The starting design is a nanobody modelled against an ERCC4 domain-containing protein from Planctomycetota. Structures and outcomes here are all computed, so any change in binding is a prediction rather than a measurement.

Target: MKLSPTLIIDTREQAPFVFANLPSEPGTLDTGDYSVRGLEHLVAVERKSLDDLLACVGRERDRFKRELQRLRAYRFRLLIVEATAADLEQGAYPGGGEGARPLWRSKLTPAHVLGSLAAWTAQYTLPVWLGGTHDEAGRFAERFLYQAARTVAGEAEAVFG

Starting nanobody: DVQLQASGGGSVQAGGSLRLSCVASQNISKLIIMGWYRQVPGSQRERVALIFYGLTIYAGSVEGRFTISRDNAKNSIYLQMNNLKPEDSAVYYCRAYSRGDYWGQGTQVTVSS

Predicted structure:
């Protein structure tokens, strides 16, 4: 049996991924930036740029923790961060050139950021993927969304023999 | 329990189209999985298409040519069959699963070359 799911991009997503392999359409999601059509109550992927992540560690922390609590209701959930581990540990901005501001110019340190990710992963049972560039993160999100849909389809096939 | 009534079969030339219907005796929103199967005499029934939540899945031999859909208001699922080939000739059955496993009676599809 062949599966071809349609992906949902939340209408509020400011920097949508471009999915190379699966069709997508806009939709309104209660939680997260991406889902699968027909599985919107089971699948949620949240995208954070490095700058968005830093805001969530700092001034937007309480609002983001409410989002993390909502994510717990999803069978398939993922936080994708558009950075590498090296970016977070060393405080360098991805793609920075001469004059680029250091990641840590605010009072946030690598320890605060990494500690927050570890705490959120543990406290909210939330898979976190450090996806690198926007395009690399988008490819992983597409794979994750497909695997969520495939898992559900496989359960249906197992029942139907 | 659930009763399923399949219809819409018939004879058609290769390349033609048919639309099968399956009407349920109960509200199909409570049916977890529905689908279409087909059987050629002397063979096992084979899965053609399933619908589960908003997902649709197809046998490789019909992908791109057949479309399964559901209409909750009419308590029905459908199989739109396009670009029919002689090898699509079979008895087509609808199936539903919830607390039990339910089959409709077949509807014959015959595709001539």

Residues are numbered sequentially along each chain, not by an antibody scheme. The nanobody lies along the target's C-terminal helix, where binder I33, Y37, L50, R95 and Y97 gather around target F160. CDR2 covers target V152, A153 and A156 and reaches two loops, one bearing L39 and L42, the other at the N-terminus. Each step makes one or more swaps in the reference, the best design so far, and is judged against it.

The first step, Y97E in CDR3, is predicted to stabilize the complex. Glutamate rests against target V159 and F160, as tyrosine did, while binder G54 gains a backbone hydrogen bond to target G38 and binder L55 loses touch with target A149. The ring seems dispensable, though the local contacts don't explain the gain. E97 joins the reference.

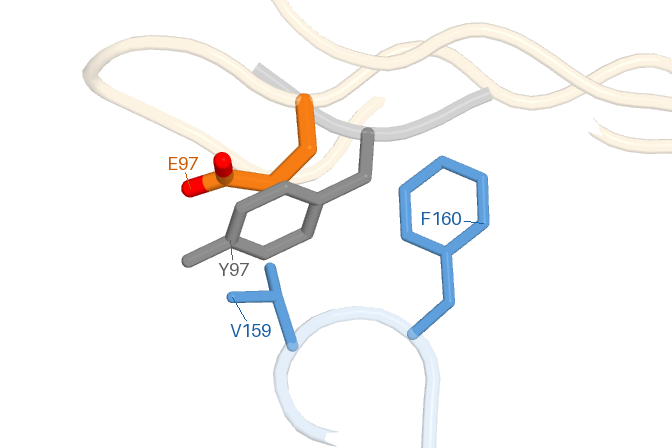
Y97E beside target V159 and F160, with the old side chain gray, the new one orange and the target's residues blue. These views use one predicted model apiece and draw its polar contacts as dashes; the text counts only contacts that most of the models share.

With L55D in CDR2, the modelled interface deteriorates sharply. Leucine sits among target L3, L39, V152 and A153, whereas the aspartate variant has no reliable placement. Burying a charge in such a greasy patch is probably costly, and L55 stays.

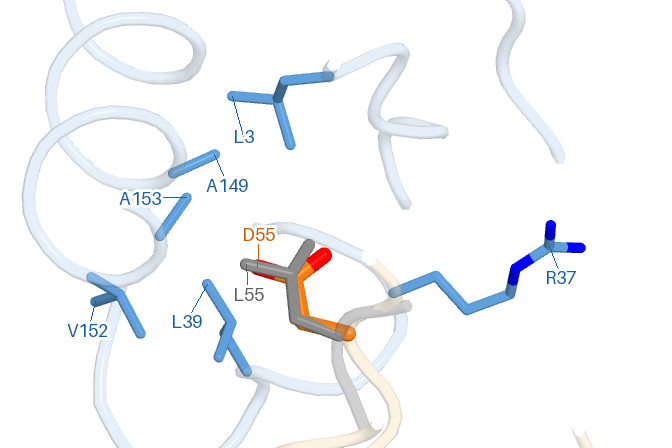
L55D, laid onto the earlier design's pose, among target L3, L39, A149, V152 and A153.

Y58R+A59R comes out behind in the prediction. In the reference, binder Y58 forms a backbone hydrogen bond with target K2, and binder A59 grazes target M1. Two arginines near a lysine might be repelled, but the variant's pose is too uncertain to tell, and neither swap can be singled out.

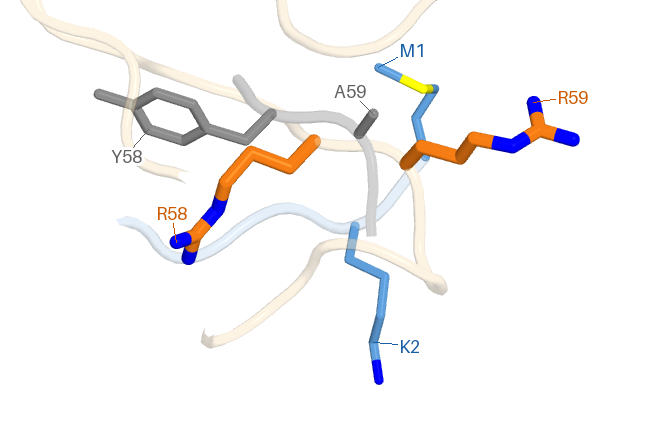
Y58R+A59R near target M1 and K2.

Y53L is predicted to destabilize the complex. This CDR2 tyrosine lies against target L39, L42 and V152, which leucine only brushes. Binder L55 regains target A149, but the bond from binder G54 to target G38 disappears. The shorter side chain apparently cannot cover the same surface, so tyrosine remains.

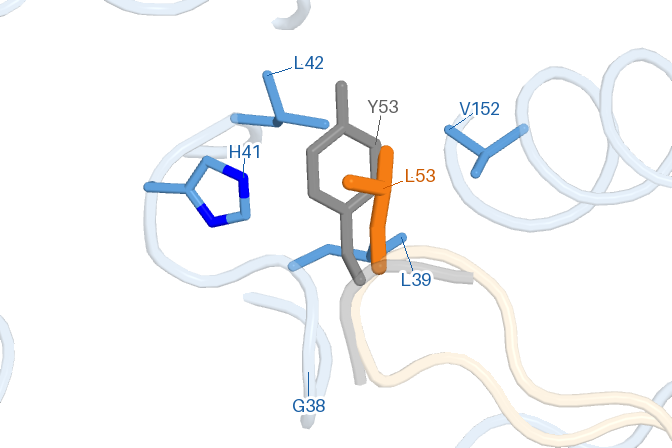
Y53L facing target G38, L39, H41, L42 and V152.

The pair G35D+I57T falls far behind in the prediction and yields no dependable pose. Binder G35 lies at the edge of target F160, and binder I57 leans on target M1 and A153. Both swaps bring polarity to nonpolar surroundings, so either could be responsible.

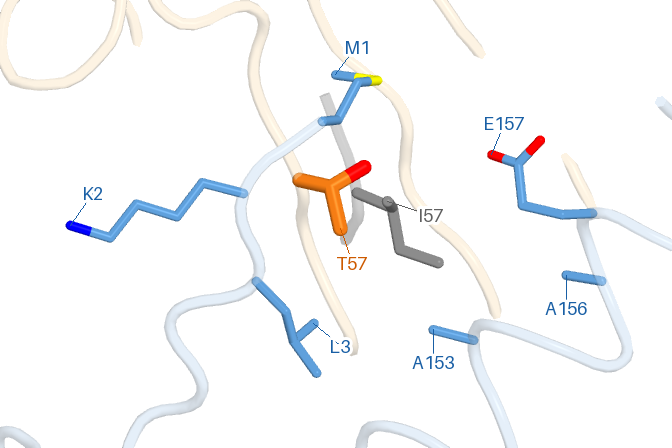
I57T near target M1, K2, L3, A153 and A156.

With F52K+I57M, the modelled interface improves greatly. Lysine keeps phenylalanine's contacts with target V152 and A156 and turns a simple touch on target E155 into a salt bridge. That chemistry fits: a hydrocarbon stem lies along the helix and a positive tip meets the acid. Methionine retains target M1 and A153 and adds A156, while binder L55 recovers target A149. The credit cannot be divided between the swaps, and both enter the reference.

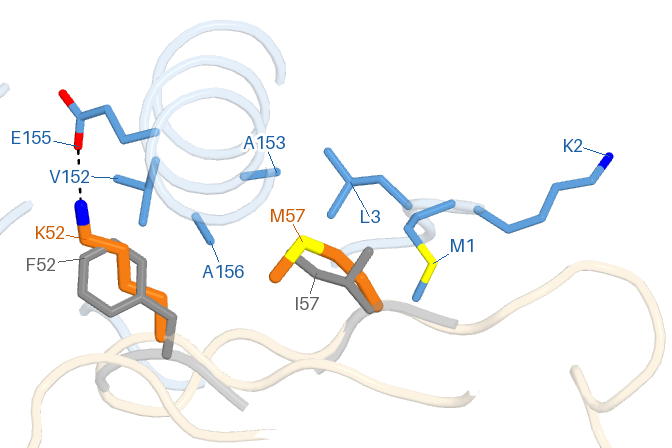
F52K+I57M against target M1, V152, A153, E155 and A156.

L55M is predicted to destabilize the complex severely. Leucine now nestles among target L3, L39, A149, V152 and A153, but methionine leaves the nanobody without a convincing pose. Since this swap and aspartate both fare badly, hydrophobicity alone seems insufficient, and the pocket probably favors leucine's compact, branched shape.

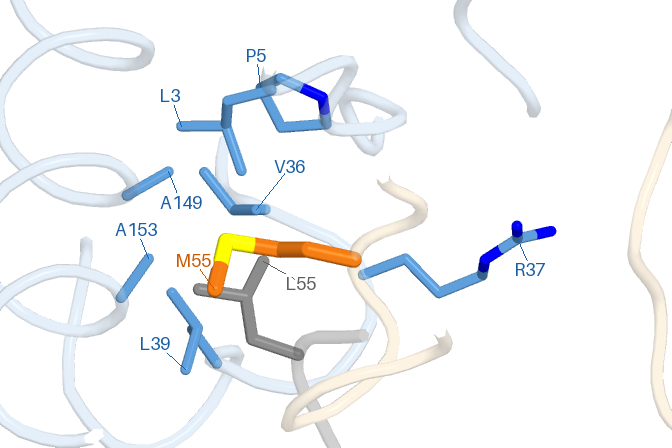
L55M amid target L3, P5, V36, L39, A149 and A153.

E97R leaves the prediction essentially unchanged. Arginine keeps the contacts with target V159 and F160 and adds a hydrogen bond to the V159 backbone, while binder R47 bonds to the backbone of target E157. Opposite charges do equally well, suggesting that a flexible polar side chain suits this spot whatever its sign. The reference keeps E97.

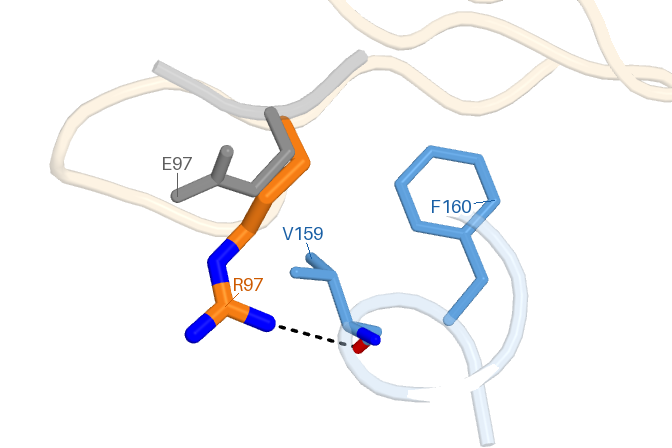
E97R next to target V159 and F160.

Y58W comes out ahead in the prediction. Tryptophan preserves the backbone hydrogen bond to target K2 and also spreads over target K2, L3 and S4, so its larger ring plausibly makes better use of the N-terminal loop. Binder R47 picks up packing and a backbone hydrogen bond with target E157, while binder L50 lets go of target M1. W58 is carried forward.

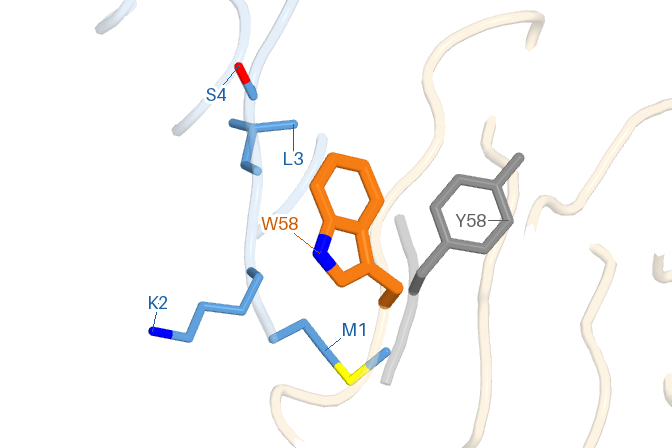
Y58W alongside target M1, K2, L3 and S4.

R99S in CDR3 makes no real difference to the modelled interface. Neither side chain has a lasting contact with the target, which likely explains the indifference. R99 stays.

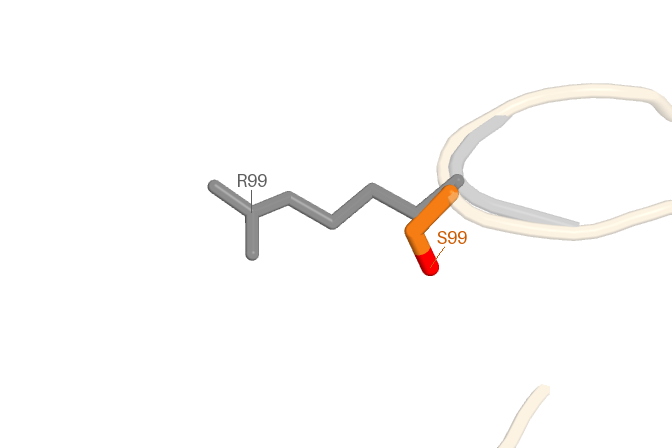
R99S, with no target residue close enough to be drawn.

Under Y53N+W58Y, the modelled interface deteriorates badly. Asparagine still touches target L39 and H41, even hydrogen bonding to the histidine, but gives up target L42. Tyrosine at binder position 58 keeps the backbone bond and loses the packing on target K2, L3 and S4. Undoing the previous gain presumably accounts for part of the drop, and the new hydrogen bond does not rescue the pair.

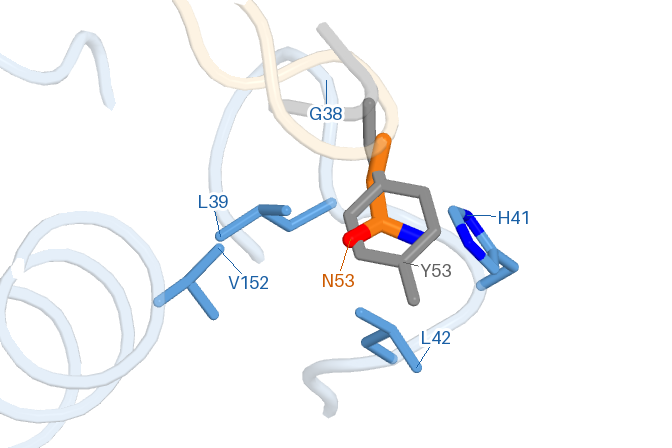
Y53N by target G38, L39, H41, L42 and V152.

G35D, now on its own, is predicted to destabilize the complex strongly. Glycine just skims target F160, and aspartate makes no stable contact. Binder Y37 and R47 lose their hydrogen bonds to the target backbone at F160 and E157, and binder I33 slips off target V159, despite a new salt bridge between binder E63 and target K2. A charged side chain here probably disturbs the cradle around F160. This swap could explain the earlier G35D+I57T result, which leaves threonine's effect unknown.

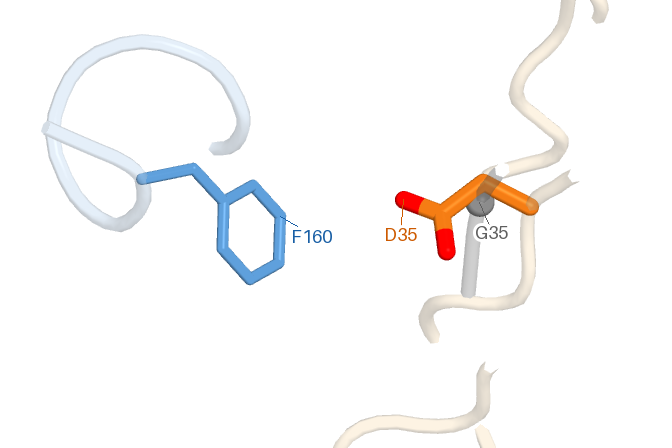
G35D near target F160.

K30S in CDR1 comes out level in the prediction. Neither lysine nor serine engages the target consistently, so there seems to be little to win or lose, and K30 remains.

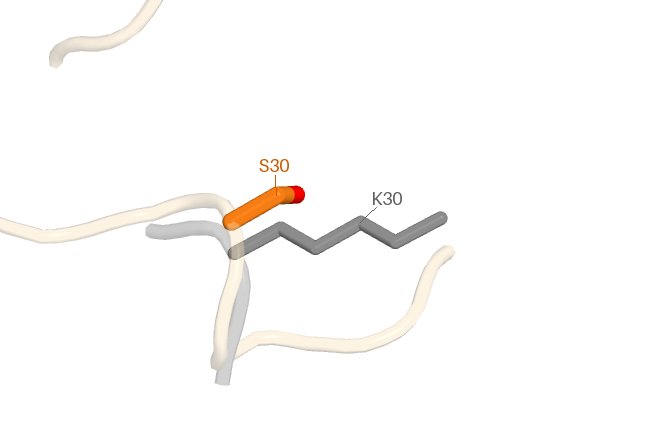
K30S, with no target residue within drawing range.

With L50I, the modelled interface is about as good as before. Leucine touches target A156, E157 and F160, whereas isoleucine keeps F160 and trades the others for target M1. Binder R47 also stops packing on target E157. Either hydrophobic shape appears acceptable, and the reference retains leucine.

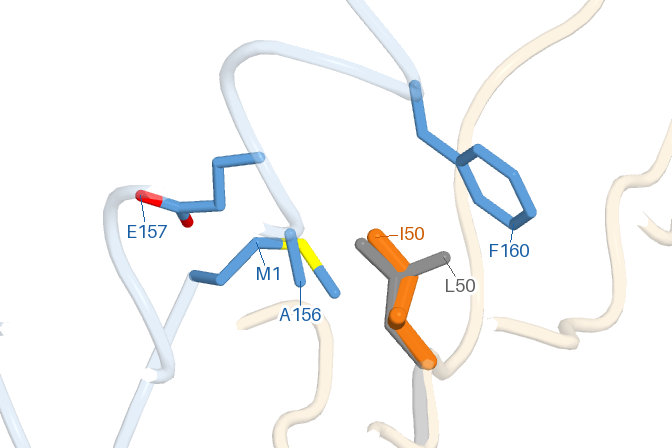
L50I among target M1, A156, E157 and F160.

I33M+M34W is predicted to destabilize the complex. Methionine at binder position 33 meets the same target A156, V159 and F160, and position 34 hardly reaches F160 before or after. The visible losses lie elsewhere: binder R47 releases target E157, and binder W58 releases target L3. The bulky tryptophan may shift the nanobody's seating, but its effect is not isolated.

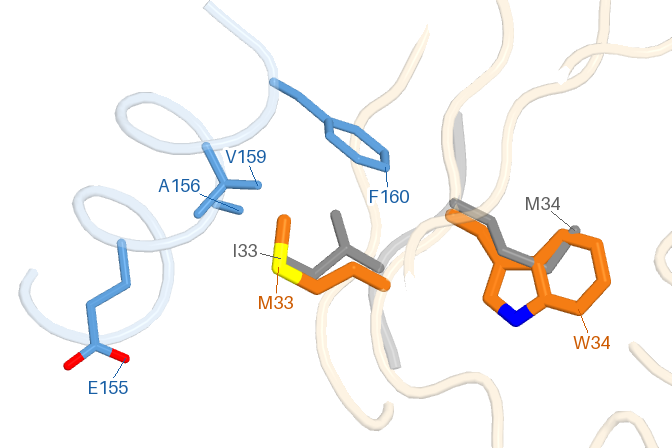
I33M+M34W by target E155, A156, V159 and F160.

I33L+Y53V comes out behind in the prediction. Leucine keeps isoleucine's target partners, but valine holds only target L39, dropping H41 and L42. Binder R47 and W58 again lose target E157 and L3. The result fits a need for reach at position 53, though I33L may contribute, and neither swap is kept.

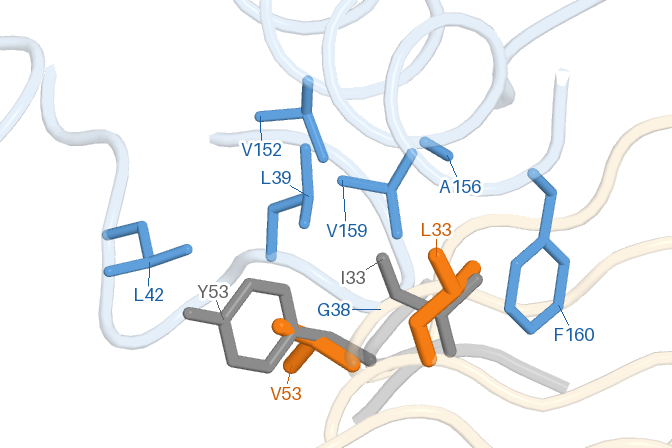
I33L+Y53V facing target L39, L42, V152, A156, V159 and F160.

The best design overall is F52K+I57M+Y58W+Y97E. It comes out far ahead of the start in the prediction, with a confidently modelled interface.

Final nanobody: DVQLQASGGGSVQAGGSLRLSCVASQNISKLIIMGWYRQVPGSQRERVALIKYGLTMWAGSVEGRFTISRDNAKNSIYLQMNNLKPEDSAVYYCRAESRGDYWGQGTQVTVSS

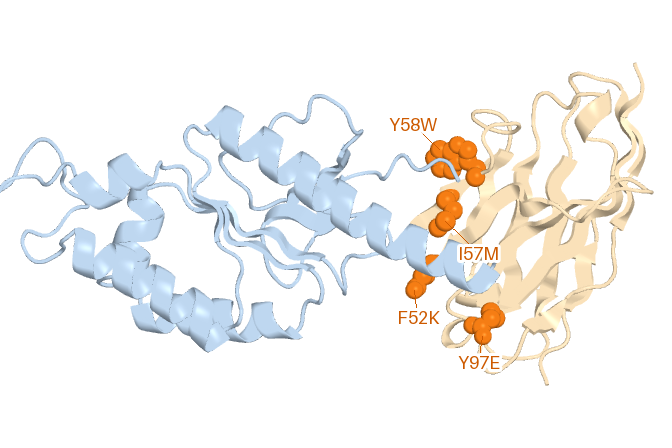
The whole final complex, with the target pale blue, the binder pale orange and the side chains that differ from the start as orange spheres.

Against this target, the predictions favor a close, mostly nonpolar fit along the C-terminal helix, with CDR2 extending onto the neighboring loops. On the binder, that means leucine at 55 for the pocket around target L3, L39 and V152, a broad tyrosine at 53 for target L39, H41 and L42, and tryptophan at 58 for the target's N-terminal loop. Lysine at 52, paired with target E155, and methionine at 57, lying on target M1, A153 and A156, are favored as a combination.

Around target F160, the predictions support keeping binder I33 and G35, with leucine or isoleucine at 50 and a flexible polar residue of either charge at 97. Binder Y37 and R47 supply hydrogen bonds to the target backbone, though neither was varied, and positions 30 and 99 tolerate serine. What the predictions disfavor is aspartate at 35 or 55, even the mild-looking methionine at 55, and smaller side chains at 53.